The target was a DUF4406 domain-containing protein from Bacillota. The site considered here is a surface of helices, with contributions from strands and loops, that mixes nonpolar, polar and charged side chains.

Target sequence: MKQKEWLNGSGYYDPTAYQALKKLNYLPIVYICSSFSGDEVVNAELARQYAHFALEKGTIPITPNLLFPHIMNDLDVEGRQHALRVKLILLGRCKELWVFGDNLSEGMRQEIQRAKHRNMMIRWFSEDCQEVTR

The starting binder, a 69-residue minibinder with two helices: DDEEDEEDDEELDELLGEEERERDIIFLILLIIASAQELMKSSSSSLAKIIAAIYLYAIVRILPEYYNQ

The predicted pose of the binder on its target:
Amino acid sequence: MKQKEWLNGSGYYDPTAYQALKKLNYLPIVYICSSFSGDEVVNAELARQYAHFALEKGTIPITPNLLFPHIMNDLDVEGRQHALRVKLILLGRCKELWVFGDNLSEGMRQEIQRAKHRNMMIRWFSEDCQEVTR
Amino acid sequence: DDEEDEEDDEELDELLGEEERERDIIFLILLIIASAQELMKSSSSSLAKIIAAIYLYAIVRILPEYYNQ
């Protein structure tokens, strides 16, 4: 994992686009897996916190479930199924799946199962962003 | 023991026409942009610039792999 020089914006790294891109090649793209069942506002804020946590750990976090409920409301049945397929394709392009929380929703279970089938590294965290063994 | 998931990804791309592939690419870009926007909203101005650069790079990394399937 790269040190804080990326996230803090200090002059520790070369700011040129070429040098910045070379450092970015080593940052894993990780999919943030968390529940959106229950209180939507609380779950959205938690997902944002998980993404910031992952960013601080030297990753590029992807949180499609922050946008996904809003997209789904504007789509018909066929469009919703297409959006779900694209989300799973995006998941498969990520290097790791980071799962937050103890209560796994059905959507989270589907994402976990997909990651297992693709042999992705799965890391497990509590709601307080403490890595756990699972 | 479901090896079809790997084949499902390749079959999905193969069954999708050029038009649906373009829709998939646009949707992938939107999902990545939405992730960046949510982080930028809760970040300082200087951190937001770094996040924007990181997510532009993520798009570049993801799209060739998806498009070239």

All structures and effects on binding below are a model's predictions, presumably reasonable but never measured. Each design was made from the best one so far, called the incumbent. The first incumbent was the starting binder, which could not be placed on the target with confidence.

## Design 1: E20A

The replacement E20A shortened Glu20 in the binder's first helix, which had no assignable partner. With it, predicted affinity for the target held about steady. The binder still lacked a reliable placement, and the replacement was dropped.

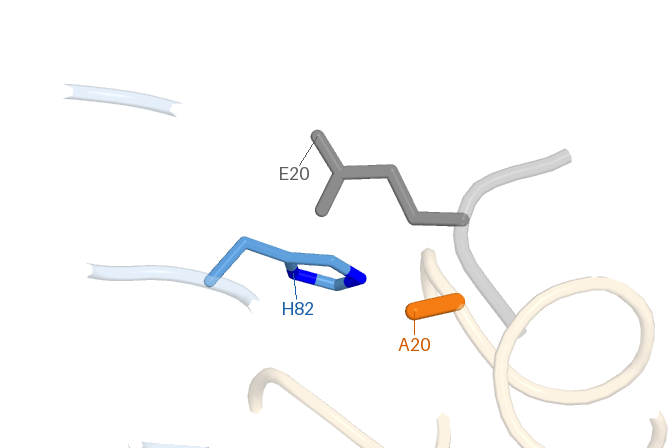
E20A is shown near target His82, with the old side chain gray, the new one orange and the target's residues blue. In every panel, a dashed line is a polar contact in that particular model; a bond that most other predictions lack is treated as absent in the text.

## Design 2: Y57L

Y57L exchanged Tyr57 in the binder's second helix, also without known contacts, for leucine. Predicted binding was on par with that of the incumbent. No dependable interface emerged to interpret, and tyrosine stayed.

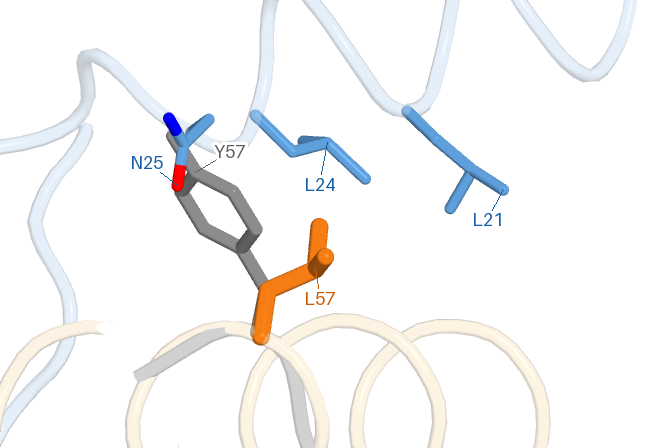
Y57L is shown with target Leu21, Leu24 and Asn25.

## Design 3: R23H

R23H put a shorter, mostly neutral ring in place of Arg23 in the binder's first helix, whose partners were undefined. The prediction placed it level with the incumbent. Its position on the target remained uncertain, and it was set aside.

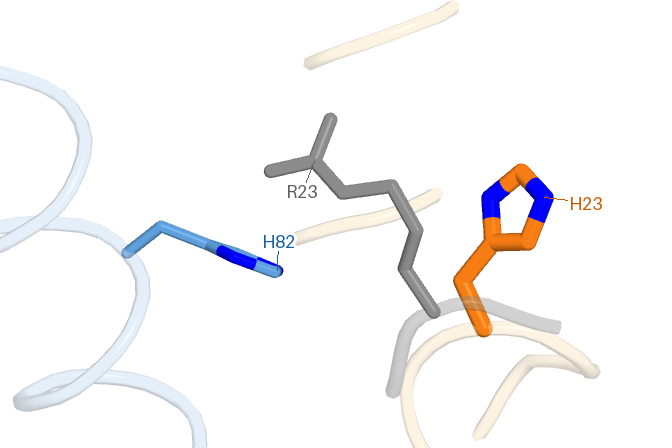
R23H is shown near target His82.

## Design 4: R23K

R23K replaced the same arginine while preserving its positive charge. In this variant, modelled recognition of the target about equalled the incumbent's. Arginine stayed, although comparing two unplaced binders said little about the position's preferences.

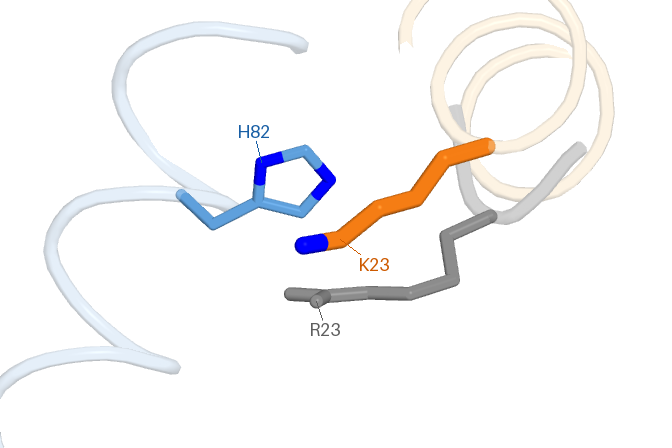
R23K is shown near target His82.

## Design 5: D5S

D5S removed a negative charge near the binder's amino terminus, where Asp5 had no established contact. The replacement left predicted affinity essentially unchanged. The binder again found no convincing position, and the starting sequence remained the incumbent.

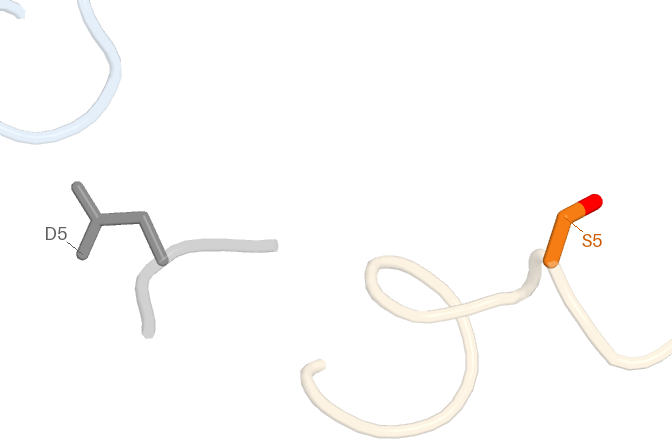
D5S is shown on superimposed binders, with no target residue close enough to draw.

## Design 6: Y55N

Y55N replaced the bulky Tyr55 of the binder's second helix, which had no defined partners, with a small amide. With this replacement, predicted affinity rose.

The binder now took up a confident position. Its Asn55 hydrogen-bonded to both the backbone and side chain of target Thr63 and rested against target Leu67. An amide can both donate and accept hydrogen bonds, and it probably fitted where tyrosine was too large. This design became the incumbent.

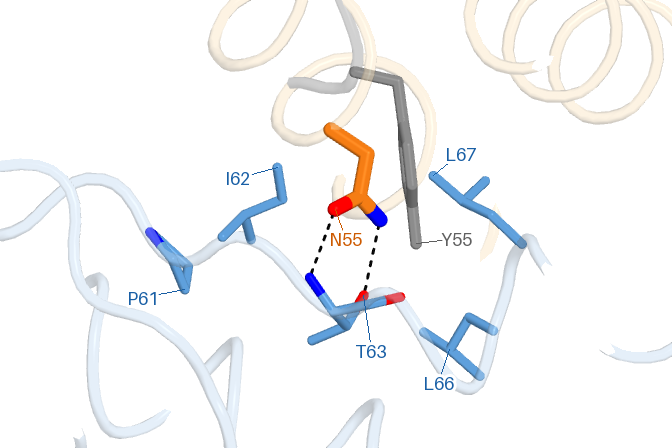
Y55N is shown on superimposed binders with target Pro61, Ile62, Thr63, Leu66 and Leu67.

## Design 7: Y57H

Y57H altered binder Tyr57, which now hydrogen-bonded to the backbone of target Leu24 and Asn25 and lay against Leu24 and Ile60. Predicted binding was far worse than the incumbent's, and the binder could no longer be placed reliably. The shorter, more polar ring may have suited these nonpolar neighbours poorly while missing the backbone bonds. It was rejected.

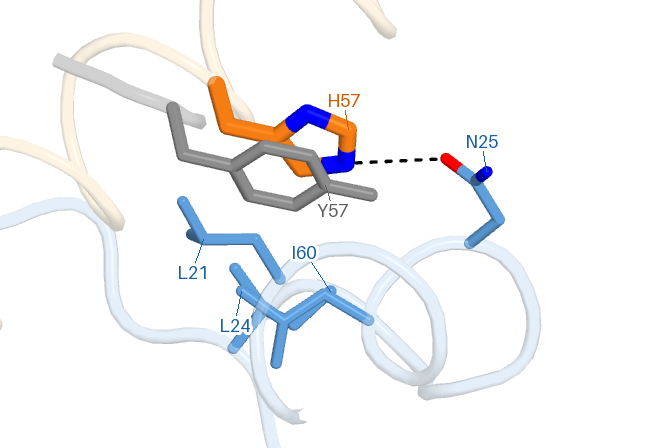
Y57H is shown with target Leu21, Leu24, Asn25 and Ile60.

## Design 8: R61W

R61W replaced Arg61 of the binder's second helix, which hydrogen-bonded to the backbone of target Leu24, Asn25 and Leu27 and touched Asn25 and Ile29. The prediction put it far below the incumbent, with no trustworthy placement. Arginine can donate hydrogen bonds to several carbonyls at once, which a rigid indole with one donor presumably could not imitate. Arginine was retained.

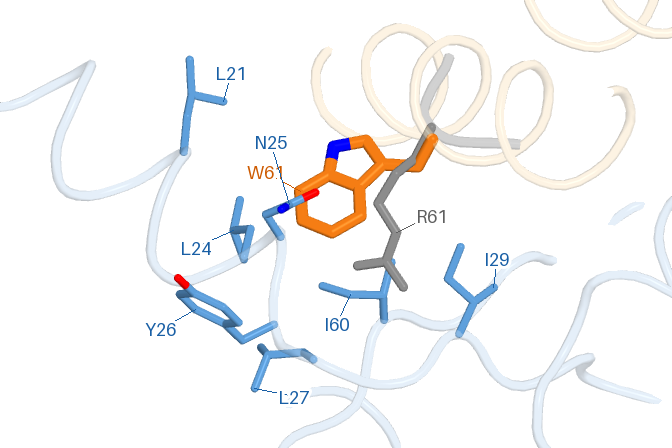
R61W is overlaid on the earlier complex, with target residues including Leu24, Asn25, Leu27 and Ile29.

## Design 9: L30S

L30S put a small polar residue at Leu30 of the binder's first helix, which only grazed target Ile71. Modelled recognition was about equal to the incumbent's. Ser30 made no lasting contact, and binder Tyr57 lost its bond to the backbone of target Asn25. Position 30 appeared peripheral, and the replacement was not kept.

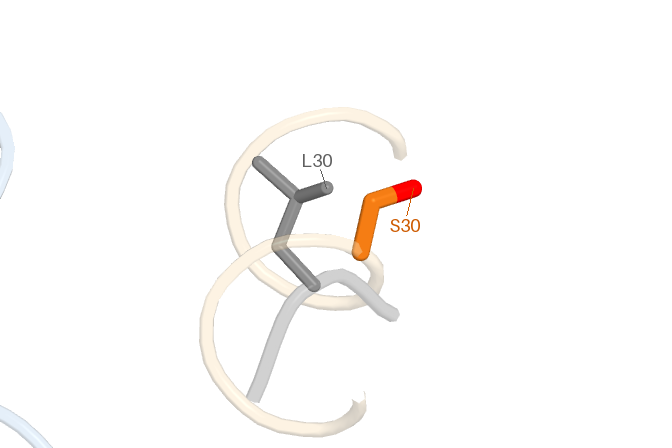
L30S is shown with no target residue close enough to draw.

## Design 10: F27Y

F27Y added a hydroxyl to Phe27 of the binder's first helix, which sat among target Phe68, Ile71, Leu75, His82, Ala83 and Val86. The replacement raised predicted affinity greatly.

Tyr27 kept the contacts with target Leu75, His82, Ala83 and Val86 and added a hydrogen bond to the backbone of Gly79. Elsewhere, binder Arg23 gained a salt bridge to target Glu78, and binder Ala34 met target His70. The hydroxyl probably anchored the ring and helped settle the whole helix. This design became the incumbent.

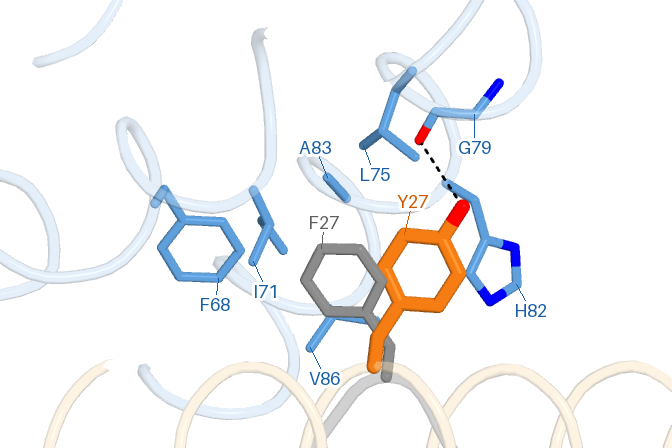
F27Y is shown with target Phe68, Ile71, Leu75, Gly79, His82, Ala83 and Val86.

## Design 11: I51V and Y57E

I51V and Y57E changed the binder's second helix together. Ile51 had leaned on target Arg48 and Ala51, while Tyr57 bonded to target Asn25 and touched Ile60. With both replacements, predicted affinity fell sharply, and the placement became unreliable. Lost packing or a charge beside nonpolar residues could have been responsible, but the effects could not be separated. Neither was kept.

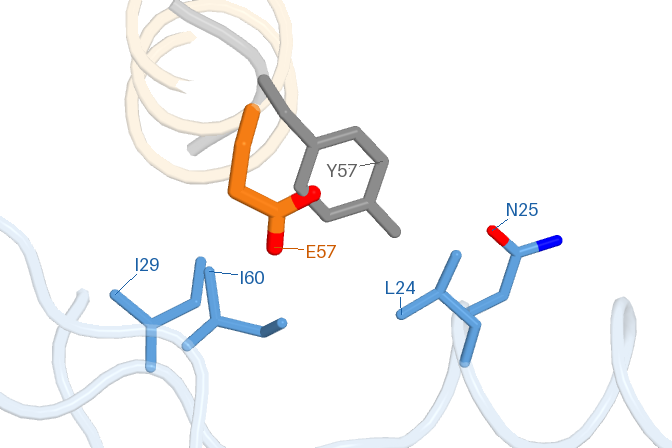
Y57E is overlaid on the earlier complex, with target Leu24, Asn25, Ile29 and Ile60.

## Design 12: R61A

R61A cut back the binder arginine that bonded to the backbone of target Leu24, Asn25 and Leu27. Computed binding was far worse than the incumbent's. Ala61 made no persistent contact, and binder Ile62 lost its packing against target Ile29. Since both a large and a small substitute had fared badly, arginine's reach and hydrogen bonding seemed to matter, and it stayed.

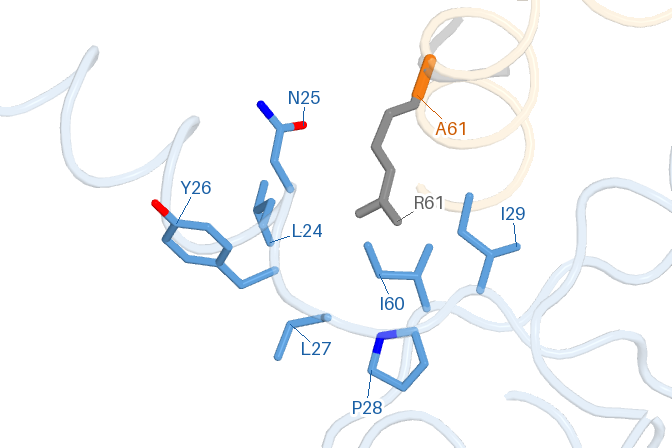
R61A is shown with target Leu24 through Ile29, and Ile60.

## Design 13: R23Q

R23Q neutralized binder Arg23, which paired with target Glu78 and lay against His82. The prediction ranked it below the incumbent. Gln23 preserved the His82 contact but not the salt bridge, the likely cause of the decline, and it was discarded.

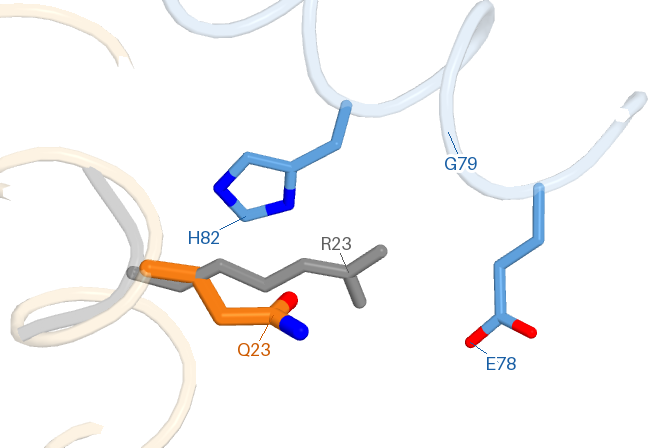
R23Q is shown with target Glu78, Gly79 and His82.

## Design 14: S35A and Y57A

S35A and Y57A put an alanine into each binder helix. Ser35 had brushed target Leu67, while Tyr57 bonded to target Asn25 and touched Ile60. In this variant, predicted recognition improved, and both replacements were carried forward.

Ala35 still only brushed Leu67, and Ala57 lightly touched target Leu24. Binder Asn55 and Ile59 gained packing against target Ile62, while binder Ala58 lost it. Alanine favors helices, which may have helped, but neither replacement could be credited alone. Tyr57 was evidently dispensable here, so the earlier losses with histidine and glutamate may have reflected poorly accommodated polar groups more than the missing tyrosine.

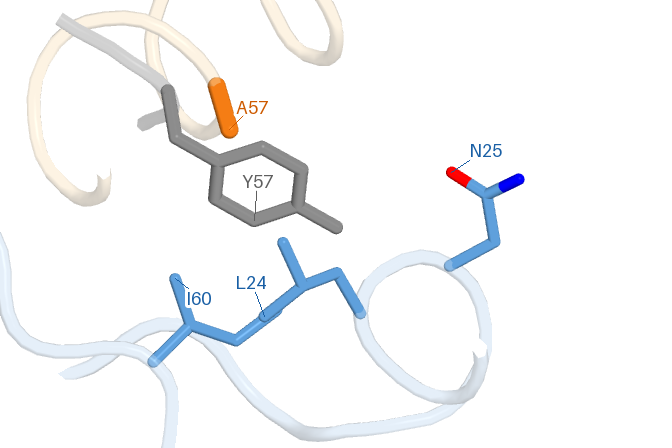
Y57A is shown with target Leu24, Asn25 and Ile60.

## Design 15: L30I and A58E

L30I and A58E altered two binder residues with only glancing contacts, Leu30 with target Ile71 and Ala58 with target Ile29, Ile60 and Ile62. The pair lowered predicted affinity greatly, left no reliable placement and was rejected. A carboxylate crowded against isoleucines seemed the likelier cause, since position 30 had tolerated serine, but neither replacement was tested alone.

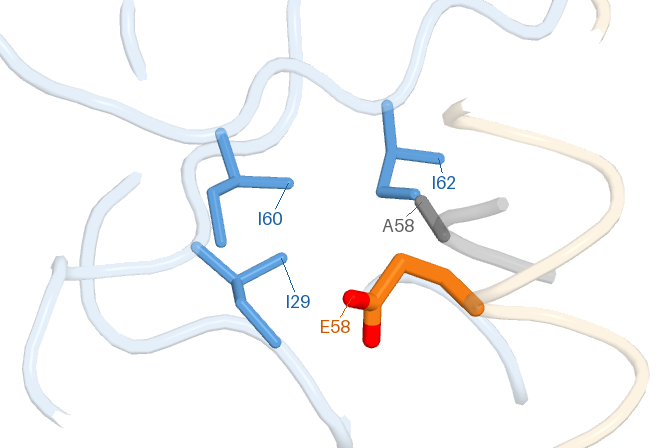
A58E is shown with target Ile29, Ile60 and Ile62.

## Design 16: R23F

R23F put an aromatic ring in place of binder Arg23, the partner of target Glu78 and His82. With it, expected affinity fell. Phe23 still touched His82, but the salt bridge disappeared, as did the bond from binder Tyr27 to target Gly79. A new hydrogen bond from binder Gln69 to target Arg93 apparently did not compensate. As with glutamine, losing the charge seemed costly, and arginine stayed.

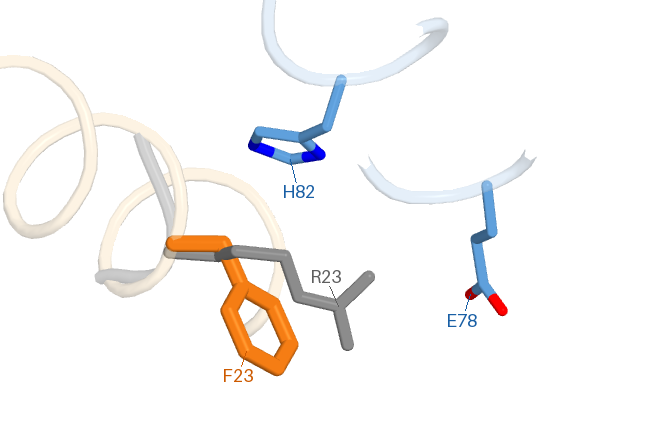
R23F is shown with target Glu78 and His82.

## Design 17: P64R

P64R replaced Pro64 in the binder's second helix, which had no persistent target contact. Predicted binding was better than the incumbent's, and the replacement was kept.

Arg64 made no stable contact either. Binder Ile51 gained packing against target His52, while binder Asn55 and Ile59 lost theirs against target Ile62. These shifts did not clearly explain the gain. Proline lacks the amide hydrogen needed for helical bonding, so its removal may have steadied the helix.

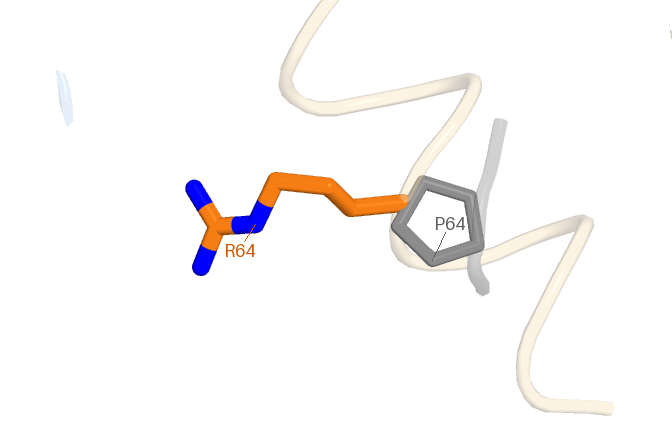
P64R is shown with no target residue close enough to draw.

## Design 18: I62L and E65R

I62L reshaped binder Ile62, which lay against target Ile29, Leu90 and Arg93, and E65R reversed the charge of binder Glu65, which formed a salt bridge with that arginine. The prediction placed the pair below the incumbent, and neither was kept.

Leu62 lacked the Leu90 contact, and Arg65 only grazed Arg93. Binder Asp24 shifted its packing from target Arg85 to Val86, and binder Ile51 left target His52. Charge repulsion and poorer packing were both plausible causes.

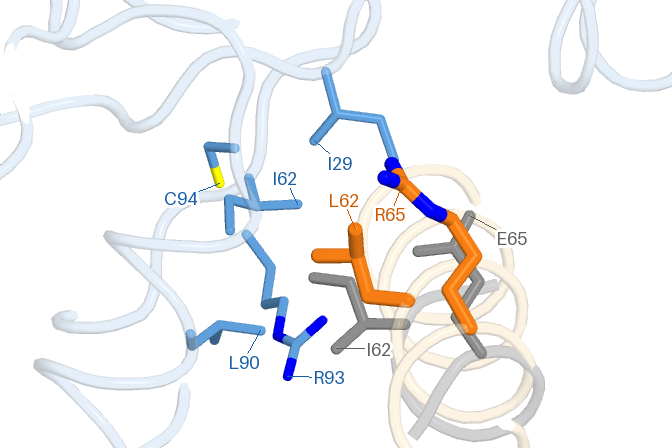
I62L and E65R are shown with target Ile29, Ile62, Leu90, Arg93 and Cys94.

## The resulting binder

The best overall was Design 17, which carried F27Y, S35A, Y55N, Y57A and P64R. It had a confidently modelled interface and was predicted to bind far better than the starting binder.

Final sequence: DDEEDEEDDEELDELLGEEERERDIIYLILLIIAAAQELMKSSSSSLAKIIAAINLAAIVRILREYYNQ

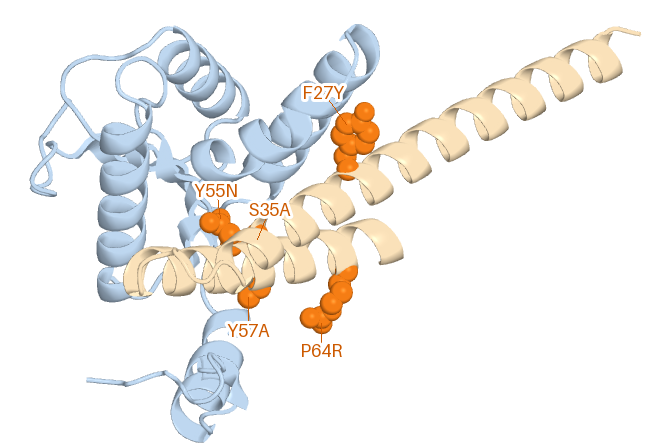
The whole final complex is shown with the target pale blue, the binder pale orange and side chains that differ from the start as orange spheres.

The predictions favored binder side chains that combined packing with hydrogen bonds to the target's backbone: Tyr27 to target Gly79, Asn55 to target Thr63, and Arg61 to target Leu27. They also favored complementary charges, most clearly binder Arg23 opposite target Glu78 and, less certainly, binder Glu65 opposite target Arg93. Binder Glu20 and Asp24 paired with target Arg85, while binder Leu28, Leu31, Leu47, Ile51, Ile54 and Ile62 supplied nonpolar packing, although none of these was tested alone in a confidently placed binder.

The preferred binder had alanine at positions 35 and 57 and no proline at 64. The predictions argued against tyrosine at 55, uncharged residues at 23, histidine at 57 and giving up arginine at 61. On the weaker evidence of paired replacements, they also disfavored glutamate at 57 or 58, beside the target's isoleucines, and a positive charge at 65.